Editing a nanobody against the endoribonuclease YoeB

How can one small protein suit a surface that is oily in one place and charged in the next? This site on YoeB from Ligilactobacillus mixes leucine, valine, isoleucine and phenylalanine with lysine, arginine and glutamate, largely on loops and strands. A binder has to cover nonpolar groups while replacing the water it strips from polar ones. Every structure and binding effect here is computed, and none is measured.

Target sequence: MKLNVTFTTNAWNQMTEVIRTDKRMAKQVIKLIDDTVRNPFSGLGKPEPLKMELQGFWSKRVDKKNRMVYRVTSEAIEIIAIKGHYE

Starting nanobody: QVQLVESGGGLVQAGASLRLSCAASGSIYSYPFYAMGWYRQAPGKQRELVAAIVSPVNVLNYADSVKGRFTISRDRAKNMVYLQMNSLKPEDTAVYYCNFYRIDDAEEKQSWGQGTQVTVSS

Here is the predicted structure of the unmutated complex.
Amino acid sequence: MKLNVTFTTNAWNQMTEVIRTDKRMAKQVIKLIDDTVRNPFSGLGKPEPLKMELQGFWSKRVDKKNRMVYRVTSEAIEIIAIKGHYE
Amino acid sequence: QVQLVESGGGLVQAGASLRLSCAASGSIYSYPFYAMGWYRQAPGKQRELVAAIVSPVNVLNYADSVKGRFTISRDRAKNMVYLQMNSLKPEDTAVYYCNFYRIDDAEEKQSWGQGTQVTVSS
């Protein structure tokens, strides 16, 4: 059974910007999200649980500079961020 | 850069309360995902997590040893993070450090304050 996918407002804004400006990154993020629905804790992107104060959060690598940060609830994969920081 | 300054430490008797404060300067809003919180280090021991607030989701993480006794909170307008410490025990004696966690260039990074001493006598 597949989990829903939700985005925080920040993650959604990042996704829409990436779709407009970096189609290769957009495709990679979509591929990671699709894989994460099936494999929340394994699979593509070298999934890692984040350390200590971030217990309960996971990341998958989008590229050399960015990780997709997410958490898994009983109902959804919650996408929290896909880029490292704003400029 | 983010700079962190702790205050509020001191010497108290077991059972007492203290409130630690951490003033953050610099831009924490440059990071879409970050956490602020408190670690502590007793002599001869490794630094350990006490409590953290994760953003932009409002997730609070506490060490098991402080659950029910310590409360982390923040004032976003003032860039302040607080640790209310109730029912203090001698085992809580440590230097308490404010912490800023973020992911930058795909690497987990942390910034630290200078620390504030908390001493709990029996």

Numbering runs sequentially along each chain and follows no antibody scheme. Edits are always in the nanobody, and target residues are identified as such. Each step edits the current lead, initially the starting nanobody, and is compared with it.

Step 1. Would Y31N/F33V/I103T be expected to bind better or worse than the current lead? Prediction: far worse, so the lead stays. In CDR1, Y31 rests against target H85 and F33 against target L50, L54, F57, V69 and I80, while I103 in CDR3 meets target L50. The variant cannot be placed reliably. Shrinking these side chains together plausibly removes too much nonpolar surface, but no single edit can be blamed.

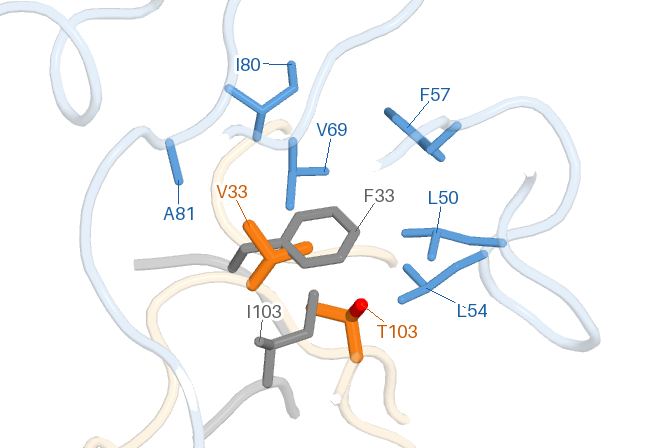
F33V and I103T near target L50, L54, F57, V69 and I80, with old side chains gray, new ones orange and target residues blue. Here and below, any dashes link polar atoms that lie close in one sampled model; a bond that most other predictions lack is treated as absent in the text.

Step 2. Rank P32S against the current lead: which is predicted to bind more strongly? Prediction: the variant, which becomes the lead. The CDR1 proline lies against target Q14, A81 and G84 through Y86. Serine hydrogen-bonds to target Q14 and the backbone of target K83 and G84, and nanobody S30 gains a backbone bond to target H85. Proline has neither a hydroxyl nor a backbone NH, so serine probably satisfies polar groups that were merely covered.

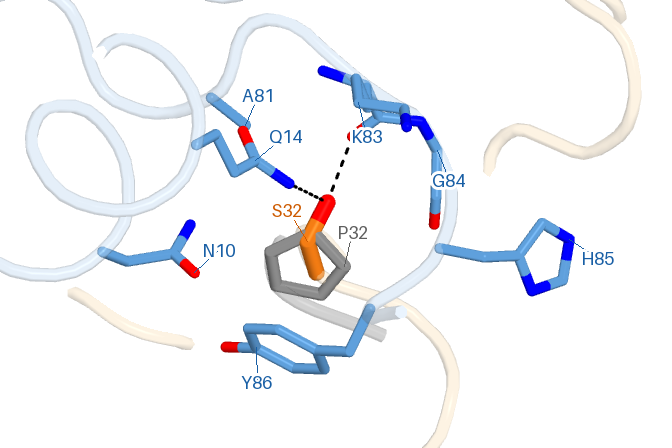
P32S beside target Q14, K83, G84, H85 and Y86.

Step 3. Does Y101H/D105E reduce predicted affinity? Prediction: no, it raises it, and both edits are kept. In CDR3, Y101 leans on target K51, E53 and L54. Histidine stays against the latter pair and hydrogen-bonds to target E53, although nanobody Q110 loses its own bond there. Position 105 only grazes target K64 and K65 with either acid. Histidine seems the likelier contributor, but is not tested alone.

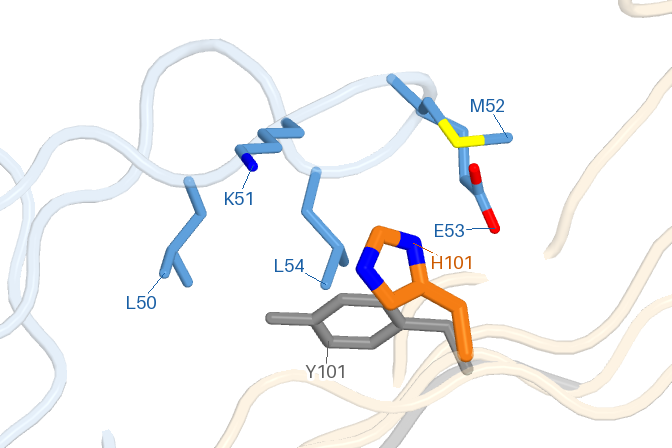
Y101H beside target K51, M52, E53 and L54.

Step 4. Would F33Y/E105Y be expected to bind better or worse? Prediction: far worse, and both edits are dropped. No dependable pose emerges. F33 sits among nonpolar target residues, including L50, V69 and I80, where an added hydroxyl may lack room or a partner. E105Y also puts a bulky ring in place of an acid at the fringe of target K64 and K65, so the cause is unresolved.

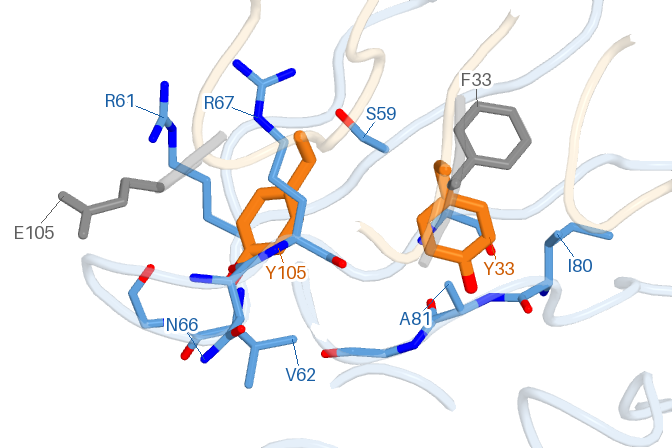
F33Y and E105Y, with the variant overlaid on the earlier pose, near target R61, R67, V69 and I80.

Step 5. Which ranks higher in predicted binding, S32T/V54I or the current lead? Prediction: the lead, by a wide margin. The pose shifts, and T32 keeps none of serine's bonds to target Q14, K83 and G84. In CDR2, V54 touches target L54 and F57, but isoleucine retains only L54. Nanobody S30 and Y31 also lose their hold on target H85 and Y86. Each edit adds just a methyl group, suggesting that the fit is sensitive to shape at one position or both.

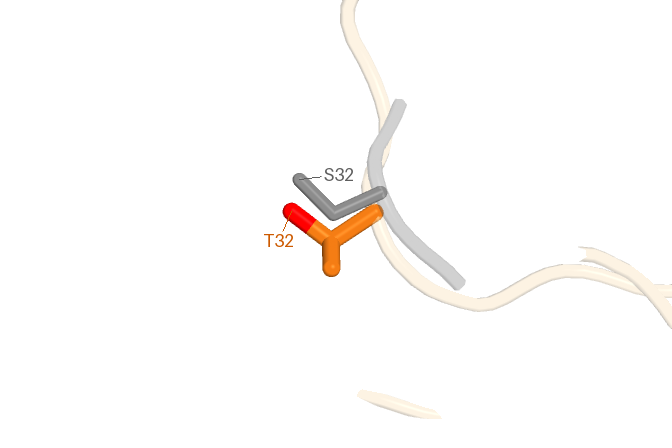
S32T, with the old binder overlaid on the new pose and no target residue near enough to draw.

Step 6. Does V57L lower predicted affinity? Prediction: yes, so the lead stands. This CDR2 valine contacts target F57 and I80. Leucine keeps I80 but trades F57 for target E78, while nanobody S30 loses its backbone bond to target H85 and E108 leaves target K51. In this setting, the longer side chain seems to exchange a good nonpolar neighbor for a less suitable charged one.

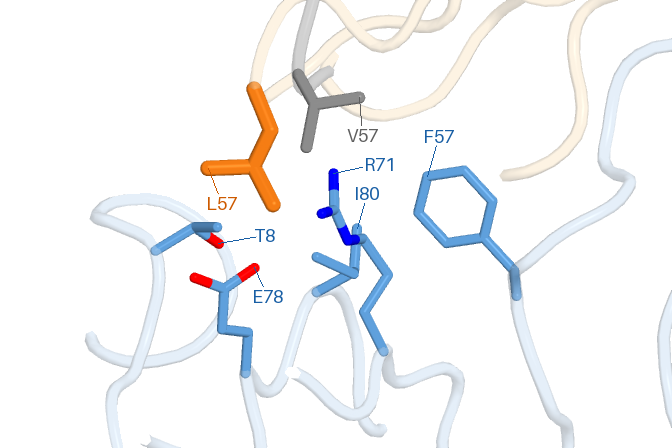
V57L among target F57, R71, E78 and I80.

Step 7. Would N99S/A106G be expected to bind better or worse? Prediction: better, making it the new lead. Both edits are in CDR3. N99 hardly reaches target E53, whereas serine hydrogen-bonds to it, and nanobody Q110 regains its bond there. G106 gives up alanine's side-chain contact with target K65, keeps the backbone bonds to target K65 and R67, and adds one to target R61. Glycine may let the loop settle closer, though either edit could supply the gain.

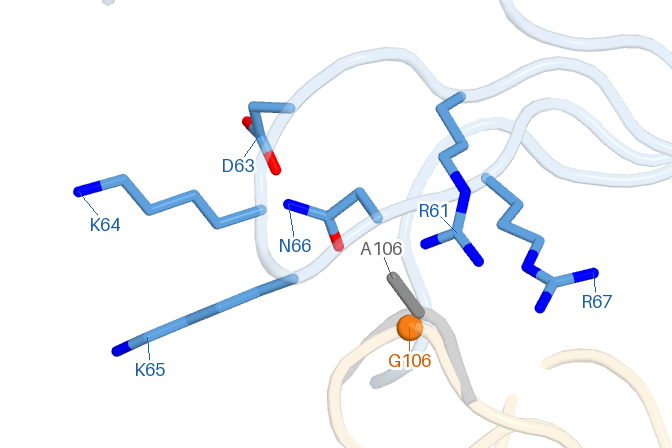
A106G beside target R61, K65 and R67.

Step 8. Rank R102Y/G106A against the current lead: which has the stronger predicted binding? Prediction: the lead, which stays. Position 102 in CDR3 makes no lasting target contact as arginine or tyrosine. Restored alanine touches target K65 again but loses the backbone bond to target R61, and nanobody I103 slips off target R67. This fits a preference for glycine, although R102Y might act indirectly on the loop.

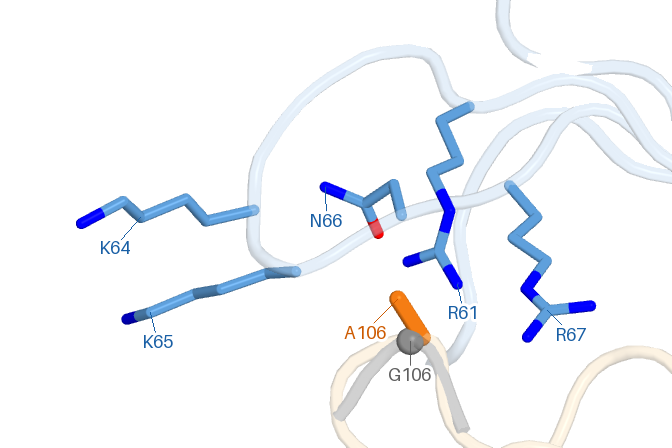
G106A beside target R61, K65 and R67.

Step 9. Does S30A/D104N weaken predicted binding? Prediction: yes, greatly, and neither edit is kept. S30 in CDR1 hydrogen-bonds to target H85 through both side chain and backbone. Alanine loses these bonds and keeps only the backbone pairing with target Y86. Position 104 in CDR3 just brushes target H85 before and after. The missing hydroxyl is the visible explanation, but removing a negative charge near this basic surface may also matter.

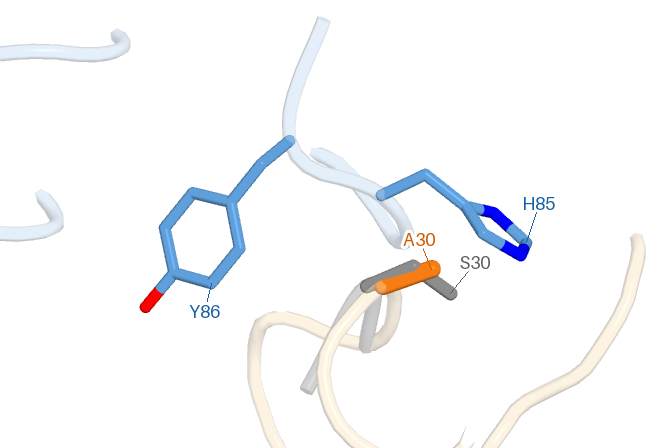
S30A beside target H85 and Y86.

Step 10. Would G106E be expected to bind better or worse? Prediction: far worse, so glycine stays. An acid might seem suited to target R61, K65 and R67, but glycine engages them through its backbone, and with glutamate no credible pose is found. This lone edit suggests that room or backbone freedom matters more here than complementary charge.

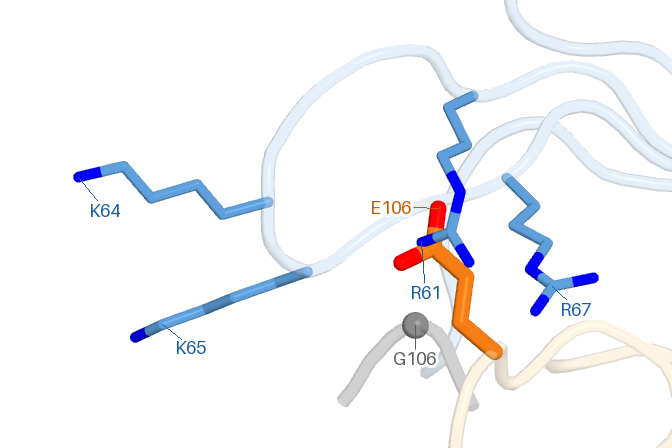
G106E, with the variant overlaid on the earlier pose, near target R61, K64, K65 and R67.

Step 11. Which is predicted to bind more strongly, V54T/G106A or the current lead? Prediction: the lead by far, and it is retained. T54 loses valine's contacts with target L54 and F57. A106 lies against target H85 instead of bonding to target R61, K65 and R67, and nanobody S30 and S32 lose bonds to target H85 and G84. Alanine also features in the loss at step 8, making it a suspect, but the effects cannot be separated.

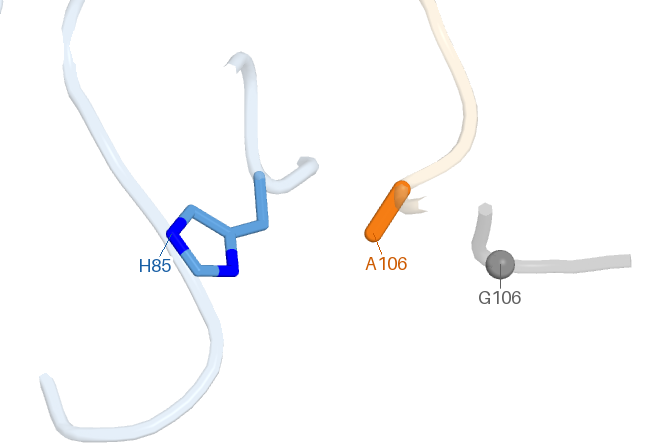
G106A near target H85, with the old binder overlaid on the new pose.

Step 12. Does A35S/E107L reduce predicted affinity? Prediction: yes, sharply, so the lead is unchanged. A35 in CDR1 touches target E53 and L54, and serine gains a hydrogen bond to E53 while losing L54. E107 in CDR3 forms salt bridges with target R61 and R67, which leucine cannot replace. The pose moves, and nanobody S30 releases target H85 and Y86. The lost charge pairing is a plausible cause, though it is not isolated.

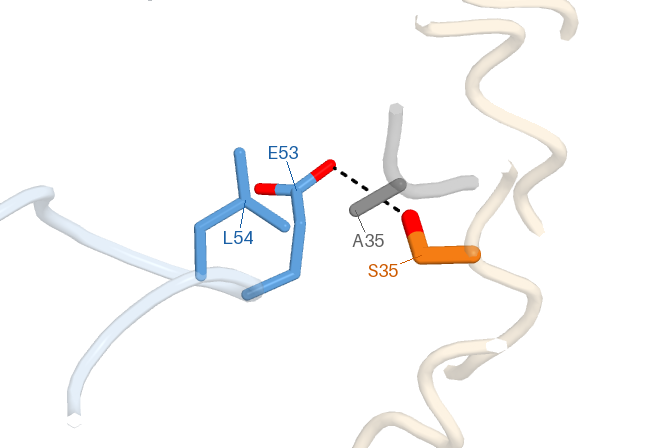
A35S beside target E53 and L54.

Step 13. Would I103N be expected to bind better or worse? Prediction: worse, and isoleucine stays. I103 lies against target L50 and R67, which asparagine scarcely reaches. Nanobody G106 also loses its backbone bonds to target R61, K65 and R67. The nonpolar side chain therefore seems both to cover the target and to brace CDR3 for bonding farther along.

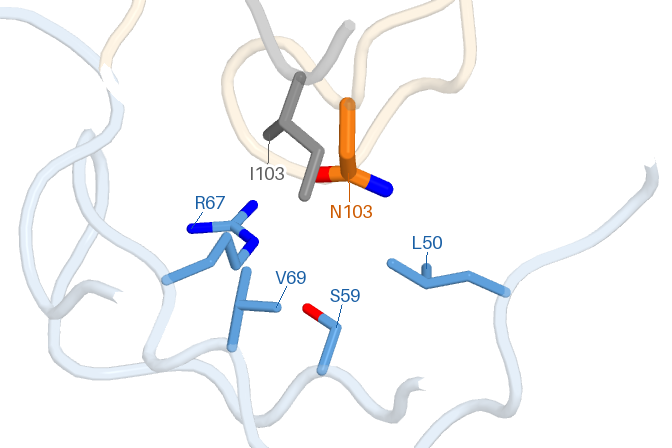
I103N near target L50, R67 and V69.

Step 14. Rank L60I against the current lead: which is stronger in the prediction? Prediction: neither; they look equivalent, and the lead stays. This CDR2 position has no persistent target contact with either isomer. Neighboring nanobody N61 loses its bond to the backbone of target E53, apparently at little cost.

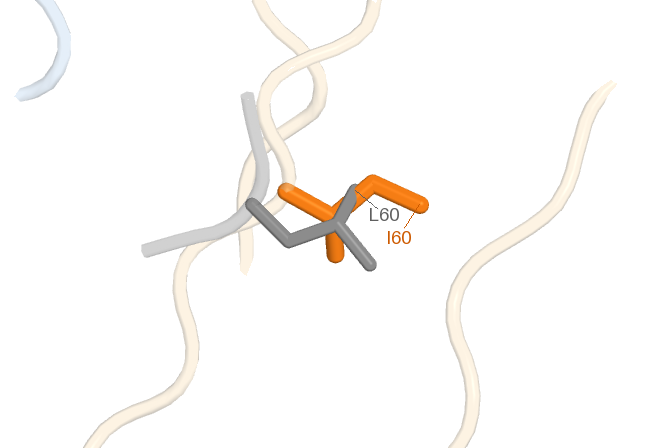
L60I, with no target residue close enough to draw.

Step 15. Does A35M/E107D lower predicted affinity? Prediction: yes, by a lot, and both edits are discarded. The variant has no trustworthy placement. Methionine may crowd target E53 and L54 where alanine fits, and aspartate, though still negative, may be too short to reach target R61 and R67. As in step 12, these positions change together, so either could be responsible.

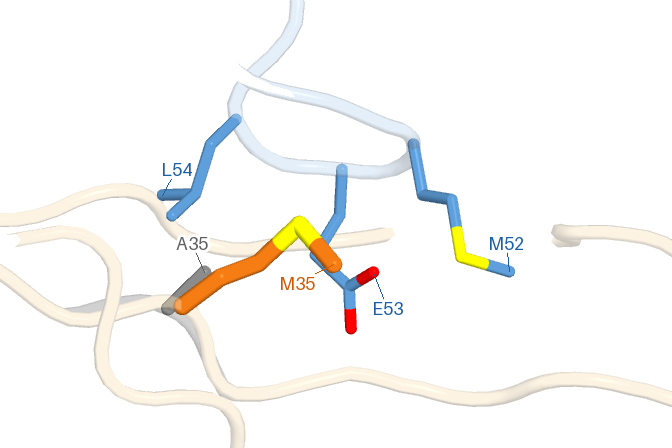
A35M, with the variant overlaid on the earlier pose, near target M52, E53 and L54.

Step 16. Would Y29H/V54T/V57L be expected to bind better or worse? Prediction: better, and all three edits enter the lead. Position 29 in CDR1 only skims target Y86 with either ring. T54 has lighter contact with target L54 and F57 than valine does, and nanobody N61 loses its bond to target E53. L57 keeps both target F57 and I80, unlike in step 6. These contacts do not explain the gain. Since V54T and V57L each appear in earlier losses, their effects probably depend on the surrounding sequence.

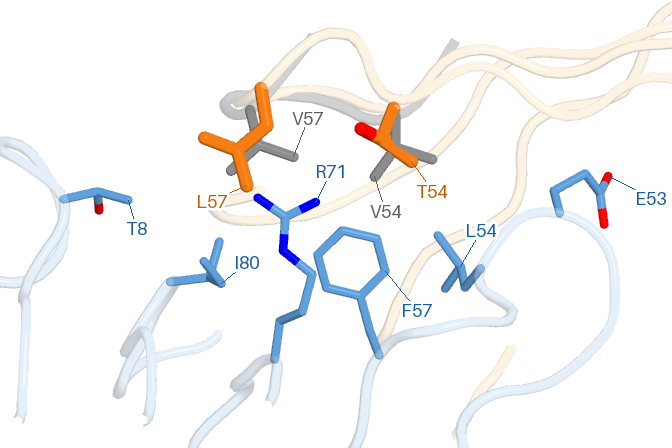
V57L and V54T near target E53, L54, F57 and I80.

Step 17. Which ranks higher in predicted binding, H29D/F33V or the current lead? Prediction: they come out about level, so the lead is kept. Position 29 remains marginal to target Y86. V33 holds target L54 and V69 but gives up L50, F57 and I80, while nanobody T54 gains contact with target F57. A smaller nonpolar residue thus seems tolerable in this combination, and F33V alone need not account for step 1.

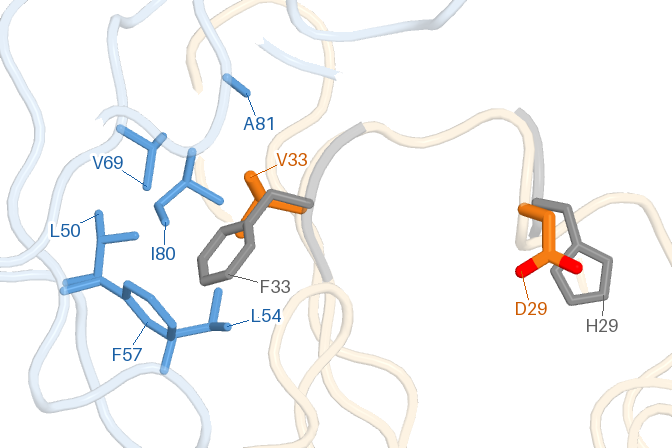
F33V and H29D, with target L50, L54, F57, V69 and I80.

Step 18. Does S32H reduce predicted affinity? Prediction: no, it leaves it about as it is, and serine stays. Serine bonds to target Q14 and the backbone of target K83, G84 and H85. Histidine preserves the Q14, G84 and H85 bonds, rests against target K83 and adds a bond to the backbone of target Y86. Hydrogen bonding appears to matter more here than small size, so bulk at this position is not enough to explain step 5.

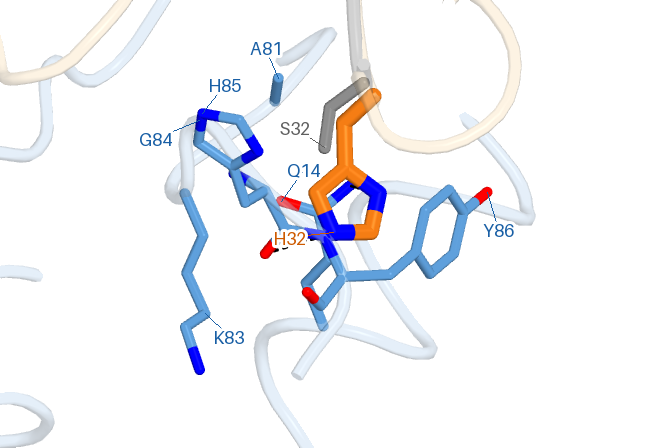
S32H among target Q14, K83, G84, H85 and Y86.

The best design is the lead from step 16, carrying Y29H/P32S/V54T/V57L/N99S/Y101H/D105E/A106G. It is predicted to bind far better than the start, with a confidently modelled interface.

Final nanobody: QVQLVESGGGLVQAGASLRLSCAASGSIHSYSFYAMGWYRQAPGKQRELVAAITSPLNVLNYADSVKGRFTISRDRAKNMVYLQMNSLKPEDTAVYYCSFHRIDEGEEKQSWGQGTQVTVSS

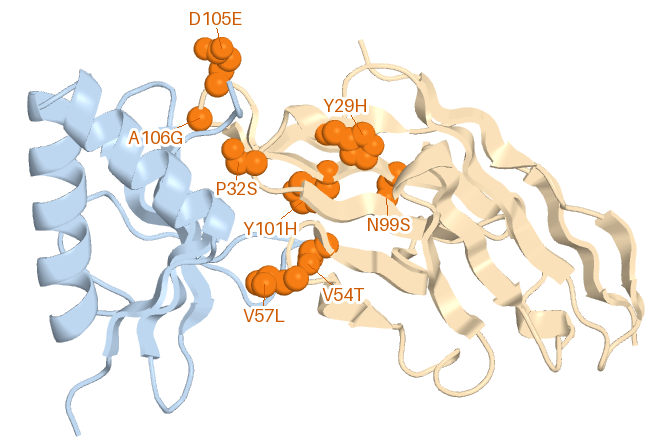
The final complex, with the target pale blue, the binder pale orange and side chains that differ from the start as orange spheres.

What does this target want from a binder? Along target Q14 and K83 through Y86, the predictions favor hydrogen-bonding residues in CDR1: serine at 30, and serine or histidine at 32. Over target L50, L54, F57, V69 and I80, they favor nonpolar cover from nanobody F33, I103 and position 57, with valine tolerated at 33 in one combination. The best choices at 54 and 57 depend on context. Target E53 suits a cluster of donors, supplied by framework Y39 and by S99, H101 and Q110 in CDR3, with a small A35 alongside. Target R61, K65 and R67 are best met by the backbone of G106, with E107 pairing with the arginines.

The predictions argue most directly against proline at 32, asparagine at 103 and glutamate at 106. Because the evidence comes from combined edits, they argue more tentatively against removing the hydroxyl at 30, adding one at 33, changing A35, restoring alanine at 106, or shortening or neutralizing E107.